User: The target is an HTH cro/C1-type domain-containing protein, and I have a 63-residue minibinder for it.

Target: MTEGDVTEGGEPRTFAQLLDYLFKEVHPESRGPYTYAEVAEGIREASGGQGKGLTASAIQQLRTGVKKNPTMHTIKALADFFGVPAGYFVDEEAAHRTRAEIAVLAAMRDQNVRTVALRANGLSTETLQMVTAVIEQARILEGLPGETTPNTLNLDD

Starting design: SMTKEEQKEAIAAEMRADLAERLGKLDAAQADGSASREEQKLMVAGMLKLIQEYFDQMEEVDQ

Structure prediction before any mutation:
């Protein structure tokens, strides 16, 4: 078995990788990621029990890449559950914008984060870079993910 | 004698110099292993408090 099907240089993310990001990053602040059963149940409830739901096993297979060709119905159901546009899964530019928006919205859910942002507003780029450097050290010591790449936040100049 | 904007920039410049010095000390302590994780947390907490104090000073200029 070759790795040609799953090993590519450069950019594109597979459906599995795009779905994995949503599981990791989109969840209530007070808990960890949703389980597959919770997503399946939420999709079923949103449909009112009508039509074909998505099983926890099917969602797992999609997230891990075992299942590679989701239907548009499946794409829309997952997008609706996570609160992202369906384009997230099918359009690379939409995926980039959506990930940047998720990162900002997730951060802004915390009132204390909003307060920091408001107090930092209007400072020079040089000053903001120094403050950001201190914050990055705090994140490392708290065991949080390292620096979020600027490409997902449209900070590329 | 300075404008409010000039006063705020002077405060921001002091903050940058102070933080640069403290970040340099943290970096050195991380590189040579001379500071425990808890000591590093205290160094970072001090820098965060310093940022808050400088922000307070800049806001006082606007009063």
């Amino acid at each position: 078995m070759t790795e040609g099907d799953v090993t590519e240089g450069g950019e594109p993310r597979t459906f599995a990788q795009l779905l994995d990001y949503l599981f990791k990053e989109v969840h209530p602040e007070s808990r960890g990621p949703y389980t597959y059963a919770e997503v399946a149940e939420g999709i079923r409830e949103a449909s009112g029990g009508q039509g074909k739901g998505l099983t926890a096993s099917a969602i797992q297979q999609l997230r891990t890449g075992v299942k590679k060709n989701p239907t548009m119905h499946t794409i829309k159901a997952l997008a609706d559950f996570f609160g992202v546009p369906a384009g997230y899964f099918v359009d690379e530019e939409a995926a980039h914008r959506t990930r940047a928006e998720i990162a900002v919205l997730a951060a802004m859910r915390d009132q204390n984060v909003r307060t920091v942002a408001l107090r930092a507003n209007g400072l020079s780029t040089e000053t903001l870079q120094m403050v950001t450097a201190v914050i990055e050290q705090a994140r490392i010591l708290e065991g949080l993910p390292g620096e979020t790449t600027p490409n997902t936040l449209n900070l590329d100049d | 004698s300075m404008t409010k904007e000039e006063q705020k920039e002077a405060i921001a410049a002091e903050m940058r110099a102070d933080l640069a010095e403290r970040l340099g000390k943290l970096d050195a302590a991380q590189a040579d292993g001379s500071a425990s994780r808890e000591e590093q947390k205290l160094m970072v907490a001090g820098m965060l408090k310093l940022i808050q104090e400088y922000f307070d000073q800049m806001e006082e200029v606007d009063q």

Where does the binder sit?

Expert: Its two helices lie against a mostly helical surface of the target, with hydrophobic L123, M130, V131, V134 and L141 alongside charged R119 and E126. All structures and outcomes here are computed predictions, untested by experiment. Each candidate is built on the best design so far, the template, and compared with it.

User: Should I expect A45L to leave binding intact, or alter it?

Expert: Expect it to alter binding for the worse. Binder A45, in helix 2, has no consistent target contact, and with leucine the complex cannot be modelled reliably, so the contacts offer no explanation. The starting design remains the template.

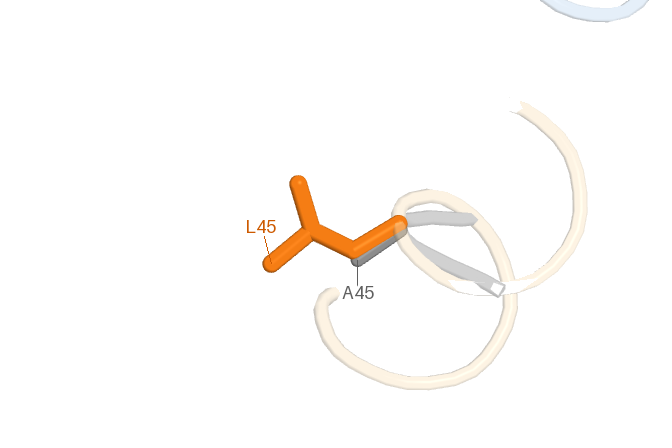
A45L overlaid on the template's pose, with the old side chain gray and the new one orange; target residues, blue in close-ups, are too distant to appear here. Dashes in these pictures mark polar contacts in a single prediction; the text goes by what most predictions agree on, which may be fewer bonds.

User: Would Q52N outcompete the template for the target?

Expert: Yes, it is predicted to. Binder Q52, in helix 2, only grazes target R119, whereas asparagine hydrogen-bonds to target N112, T115 and R119. Binder L48 and I51 gain contacts too, although M58 loses one. Shortening the side chain by one carbon probably places its amide better and lets the helix settle. Q52N joins the template.

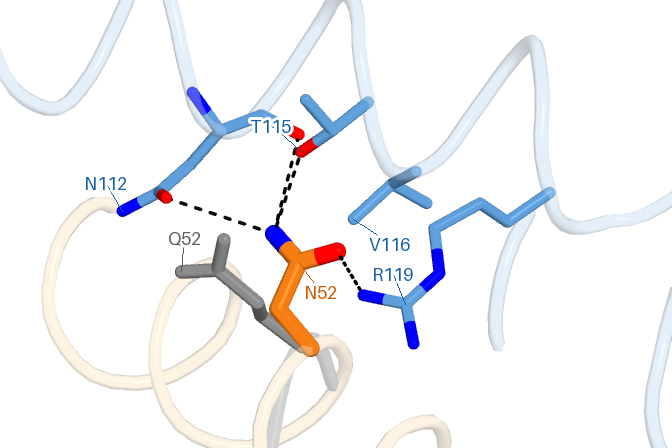
Q52N with target N112, T115, V116 and R119, the old binder overlaid on the new pose.

User: Is the M47E candidate a poorer binder than the template?

Expert: Yes, it is predicted to be poorer. Either side chain touches target V134 from helix 2, but with glutamate, binder L48 and I51 lose their new contacts with target N112, V113 and V116. A charge likely sits badly against nonpolar valine. M47 stays.

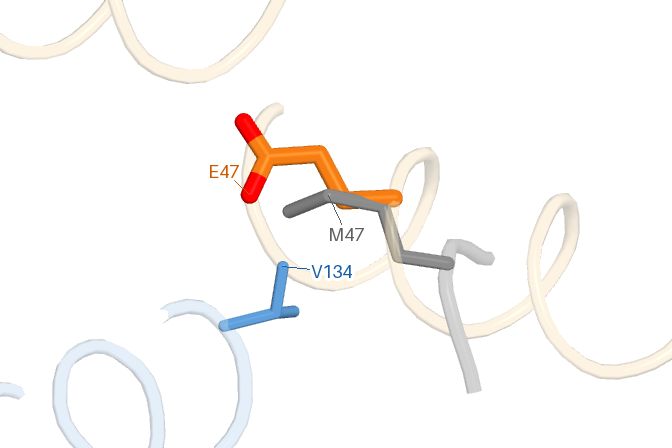
M47E beside target V134.

User: Should I expect K41A to affect binding?

Expert: No, predicted binding is about the same. Binder K41, in helix 2, lies against target L105 and L141, while alanine touches target V104 instead. One nonpolar contact may make up for the others. The template keeps K41.

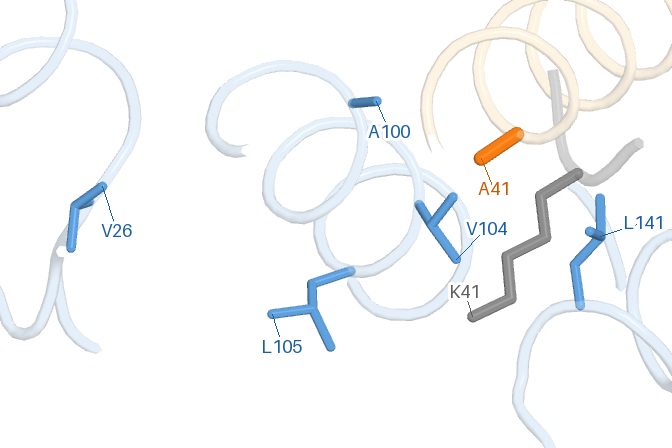
K41A near target V104, L105 and L141.

User: Would L42M outcompete the template?

Expert: Plausibly not; the predictions make them evenly matched. Binder L42, in helix 2, rests on target L105, which methionine only brushes. Loosening this contact seems to cost little, and L42 stays.

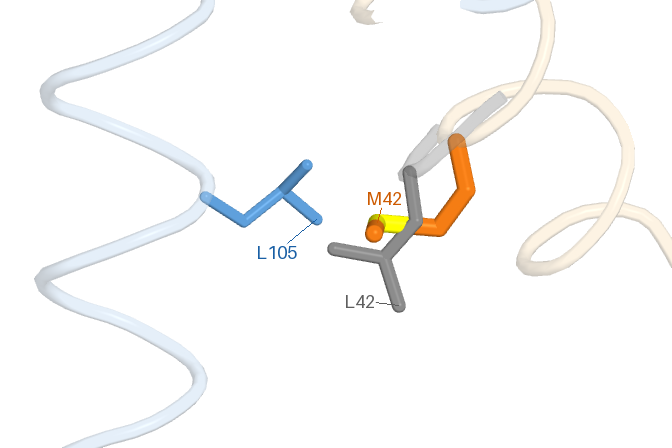
L42M beside target L105.

User: Does R16H make a poorer binder?

Expert: Yes, as modelled. Binder R16, in helix 1, lies across target E126, T127 and M130, forming a salt bridge to E126 and a hydrogen bond to T127. Histidine touches the same residues but replaces those bonds with a hydrogen bond to E126. Being shorter and mostly uncharged, it is probably a weaker partner for that carboxylate. R16 stays.

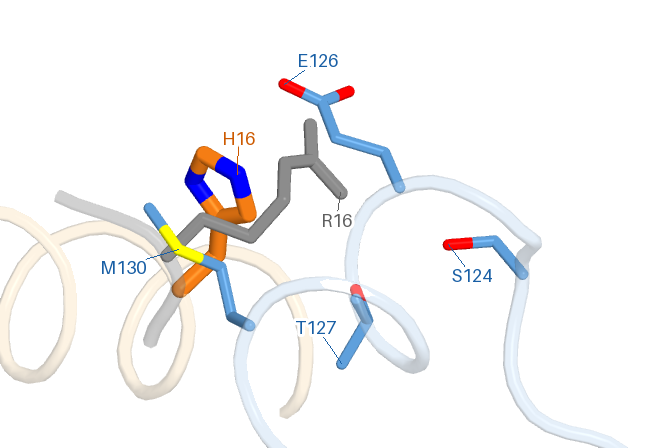
R16H with target E126, T127 and M130.

User: Should I expect F55L to leave binding intact, or shift it?

Expert: Expect it to stay intact. Binder F55, late in helix 2, meets target V116, R119 and L123. Leucine gives up V116 but keeps the others, and binder M58 regains target L123. A smaller hydrophobic side chain appears sufficient here, but brings no advantage, so F55 remains.

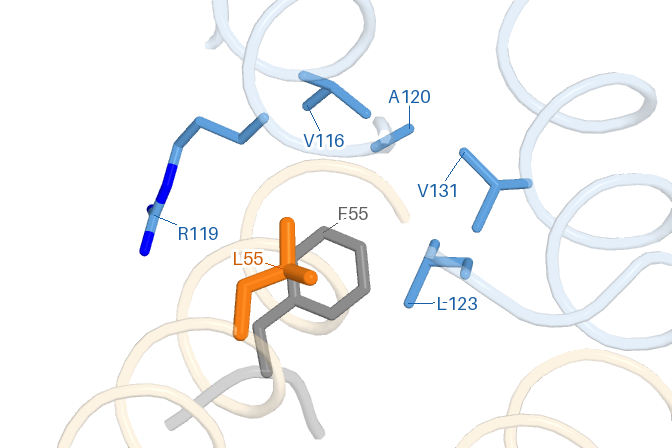
F55L among target V116, R119, A120 and L123.

User: Would F55W win out over the template?

Expert: Plausibly not; they are modelled as about equal. Tryptophan keeps phenylalanine's partners and adds target A120, but binder L48 and I51 lose contact with target N112, V113 and V116. The larger ring's gain may be offset further along the helix. The template keeps F55.

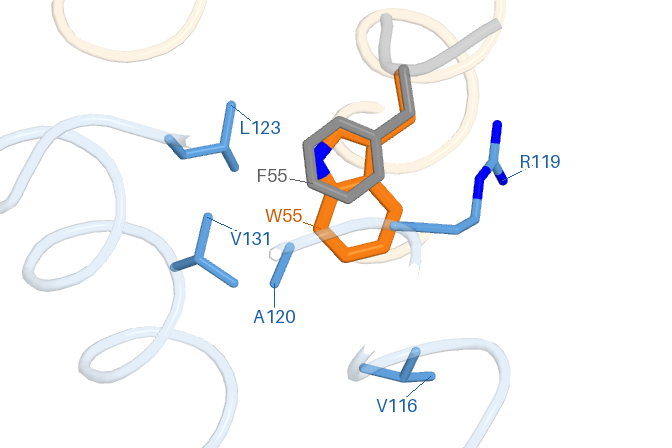
F55W among target V116, R119, A120, L123 and V131.

User: Is the E38L candidate a poorer binder than the template?

Expert: No, it is predicted to be a better one. Binder E38, near the start of helix 2, hardly reaches target G83 and L105. Leucine nestles against target E101 and I102, and the binder backbone at positions 37 and 38 hydrogen-bonds to the backbone of target G83. Replacing a negative charge near E101 with a nonpolar group plausibly lets this end of the helix draw closer. E38L is carried forward.

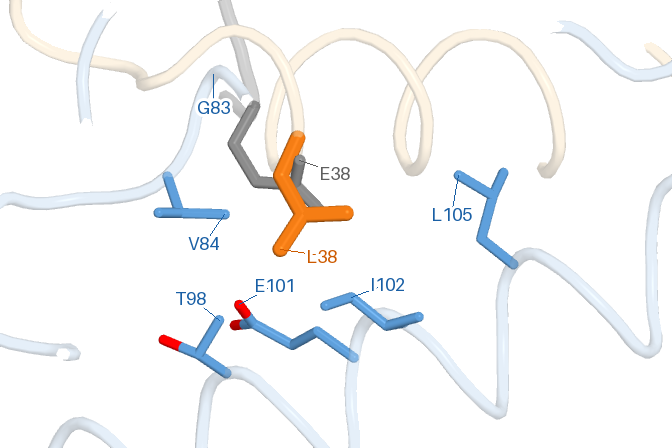
E38L with target G83, E101, I102 and L105.

User: Should I expect K41H to make a difference to binding?

Expert: Yes, predicted binding gets worse. Histidine keeps lysine's contacts with target L105 and L141 and adds a hydrogen bond to the L141 backbone. Meanwhile, binder R37 trades its backbone bond with target G83 for a bond to the backbone of target D80. The stiffer ring may fit less comfortably, but the contacts give no clear cause. K41 stays.

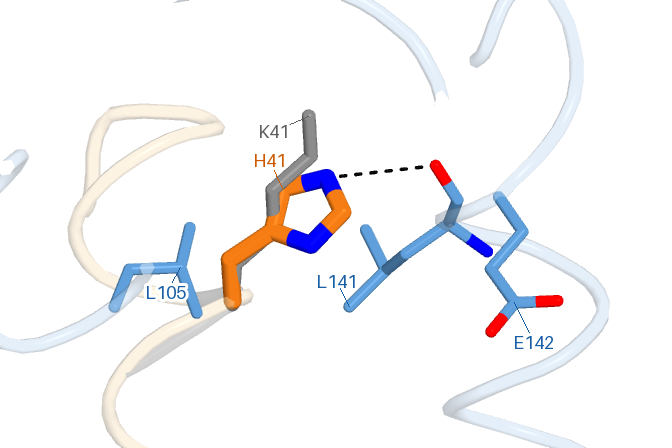
K41H near target L105, L141 and E142.

User: Would R37L outcompete the template?

Expert: No, it is predicted to lose. Binder R37, at the start of helix 2, hydrogen-bonds to the target backbone at G83 and L141. Leucine touches target G83, L141 and L144, but neither bond survives. Nonpolar contact apparently cannot replace that polar anchoring, so R37 remains.

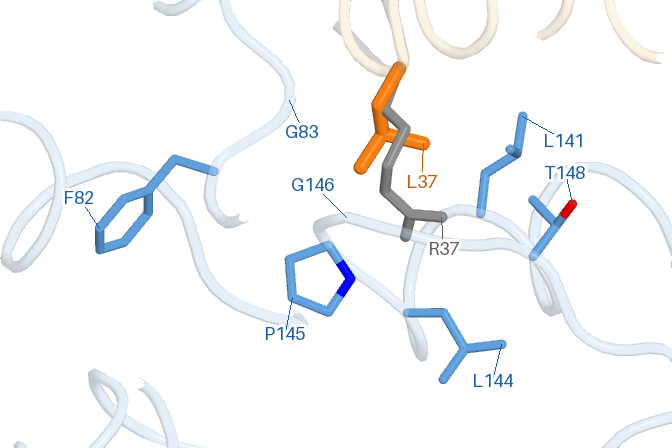
R37L near target G83, L141 and L144.

User: With E38L now in the template, does F55W make a poorer binder?

Expert: Yes, a far poorer one by prediction. Binder F55 now contacts target V116, R119, A120 and L123, and tryptophan loses V116. That alone hardly explains so large a drop. Perhaps a helix held at its other end has less freedom to accommodate the bigger ring. A change tolerated in one template can be costly in another, and F55 stays.

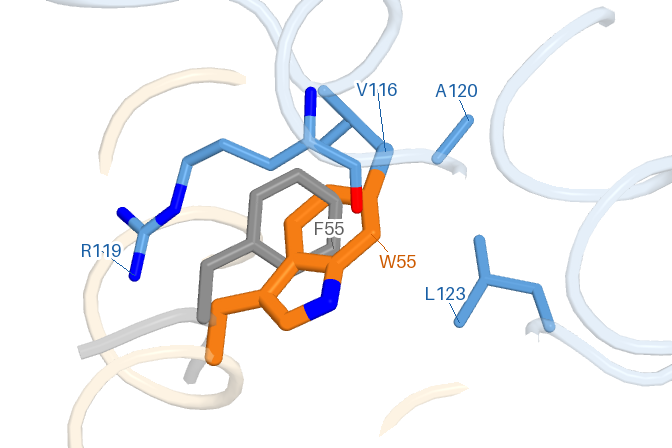
F55W with target V116, R119, A120 and L123.

User: Should I expect S36T to leave binding intact, or alter it?

Expert: Expect it to alter binding for the better. Binder S36, in the loop between the helices, touches target V84. Threonine also reaches target P85, though binder R37 loses its backbone bond with target G83. The extra methyl group probably suits this nonpolar stretch of target loop while preserving the hydroxyl. S36T joins the template.

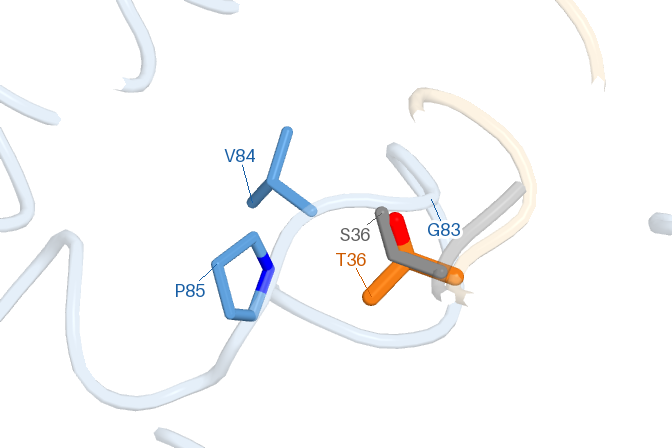
S36T beside target G83, V84 and P85.

User: Would L26Q beat the template to the target?

Expert: Plausibly not; their predicted binding is similar. Binder L26, in helix 1, leans on target Q137, while glutamine only skims Q137 and L141. Binder Q30 also loses its hydrogen bond to Q137, while L19 and R37 pick up contacts. Those gains may compensate, or the lost contacts may matter little. L26 stays.

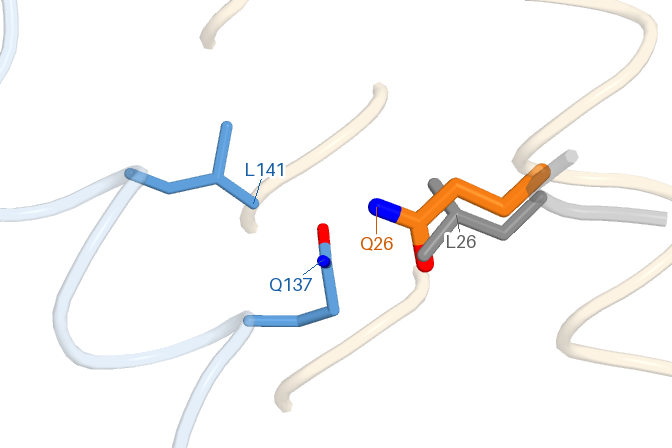
L26Q near target Q137 and L141.

User: Is the R37F candidate a poorer binder than the template?

Expert: Yes, it is modelled as poorer. In this template, binder R37 hydrogen-bonds to the backbone of target D80 and F81. Phenylalanine lies against target G83 and L144, but its ring cannot supply those bonds. As with leucine, lost hydrogen bonding is the likely cost, and R37 is kept.

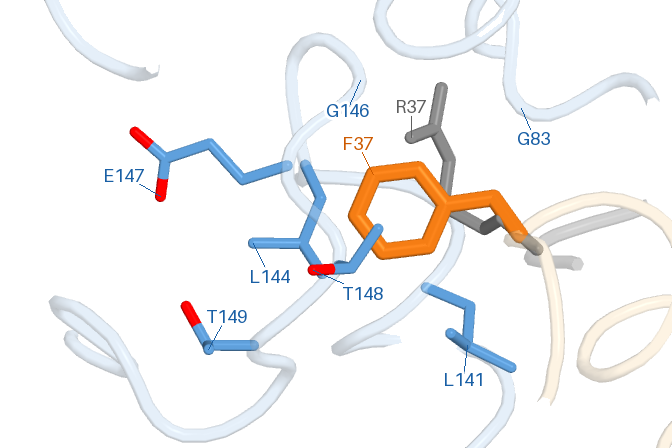
R37F near target G83, L141 and L144.

User: Should I expect I51H to affect binding?

Expert: Yes, predicted binding becomes far worse. Binder I51, in helix 2, fits among target V116, V131 and V134. Histidine keeps only V116, and binder R16 and F55 also lose contacts. A polar ring seems badly matched to this cluster of valines. I51 stays.

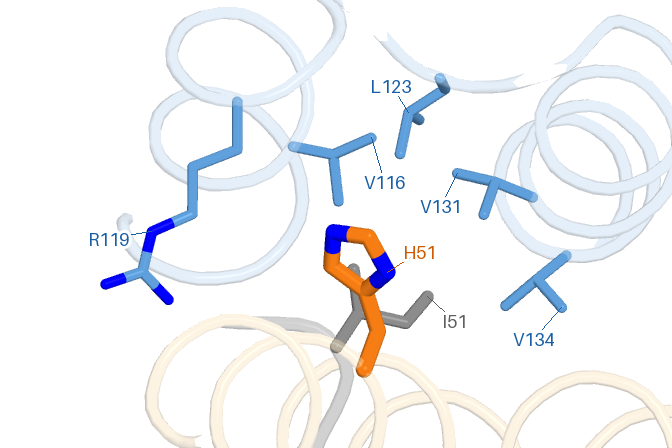
I51H among target V116, V131 and V134.

User: Would I51Y outcompete the template?

Expert: No, it is predicted to lose by a wide margin. Tyrosine keeps target V116 and V131, reaches L123 and hydrogen-bonds to the R119 backbone. However, it loses target V134, while binder F55 loses target V116 and A120, as it does with histidine. Both rings probably disrupt a close fit that extra contacts cannot restore. The template keeps I51.

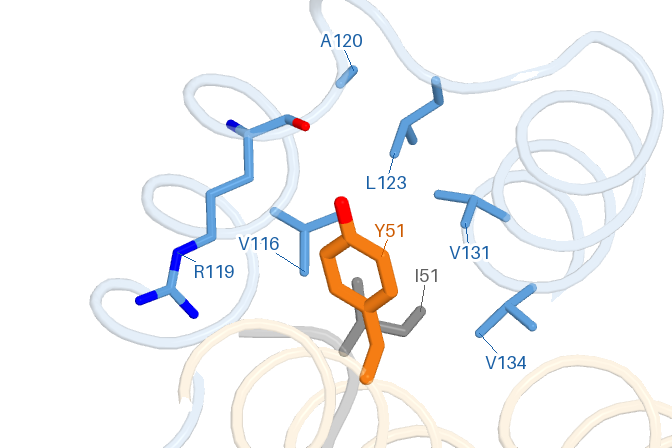
I51Y among target V116, R119, L123, V131 and V134.

User: Does L23R make a poorer binder?

Expert: No, an equivalent one in the predictions. Binder L23, in helix 1, touches target V134, whereas arginine lies against target Q137. The long side chain may keep its charge clear of the hydrophobic surface. L23 stays.

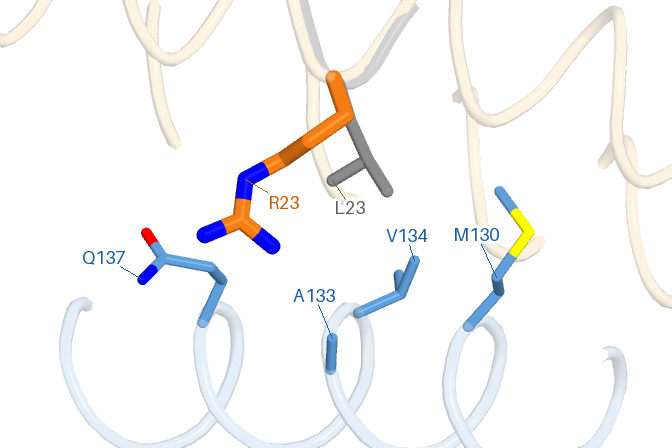
L23R near target M130, A133, V134 and Q137.

User: Which design comes out best overall?

Expert: The one carrying S36T+E38L+Q52N. It is predicted to bind far better than the starting design, and its interface is modelled with confidence.

Final design: SMTKEEQKEAIAAEMRADLAERLGKLDAAQADGSATRLEQKLMVAGMLKLINEYFDQMEEVDQ

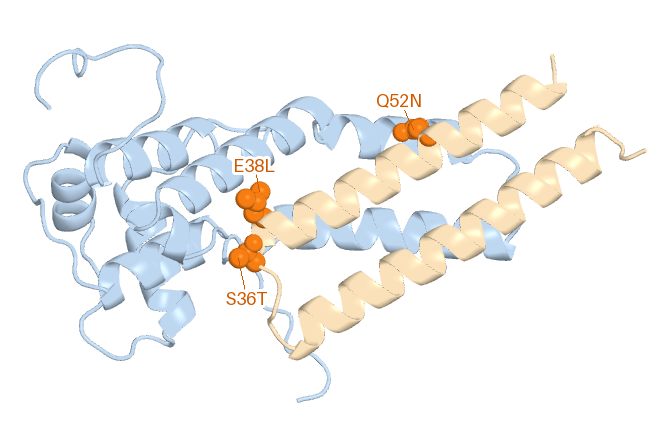
The whole final complex, with the target pale blue, the binder pale orange and the S36T+E38L+Q52N side chains as orange spheres.

User: What does this target want from a binder?

Expert: The predictions favor a hydrophobic face on helix 2, with polar anchors around it. Binder M47, L48, I51 and F55 cover the patch around target V116, L123, V131 and V134, with branched, aliphatic I51 strongly preferred over either ring tried. Beside them, the short amide of binder N52 is favored, though of its hydrogen bonds only the one to target R119 persists in the final design. Binder D56 and E59 also pair with R119, but no candidate tests them.

Near the binder's loop, the predictions favor T36 against target V84 and P85, nonpolar L38 against target E101, I102 and L105, and R37 for hydrogen bonds to the target backbone. On helix 1, they favor positively charged R16 opposite target E126. Binder positions 23, 26 and 42 tolerate the changes tried.

They argue against histidine or tyrosine at binder position 51, a negative charge at 47, hydrophobic replacements at 37, leucine at 45, histidine at 16 or 41, and tryptophan at 55 once L38 is present.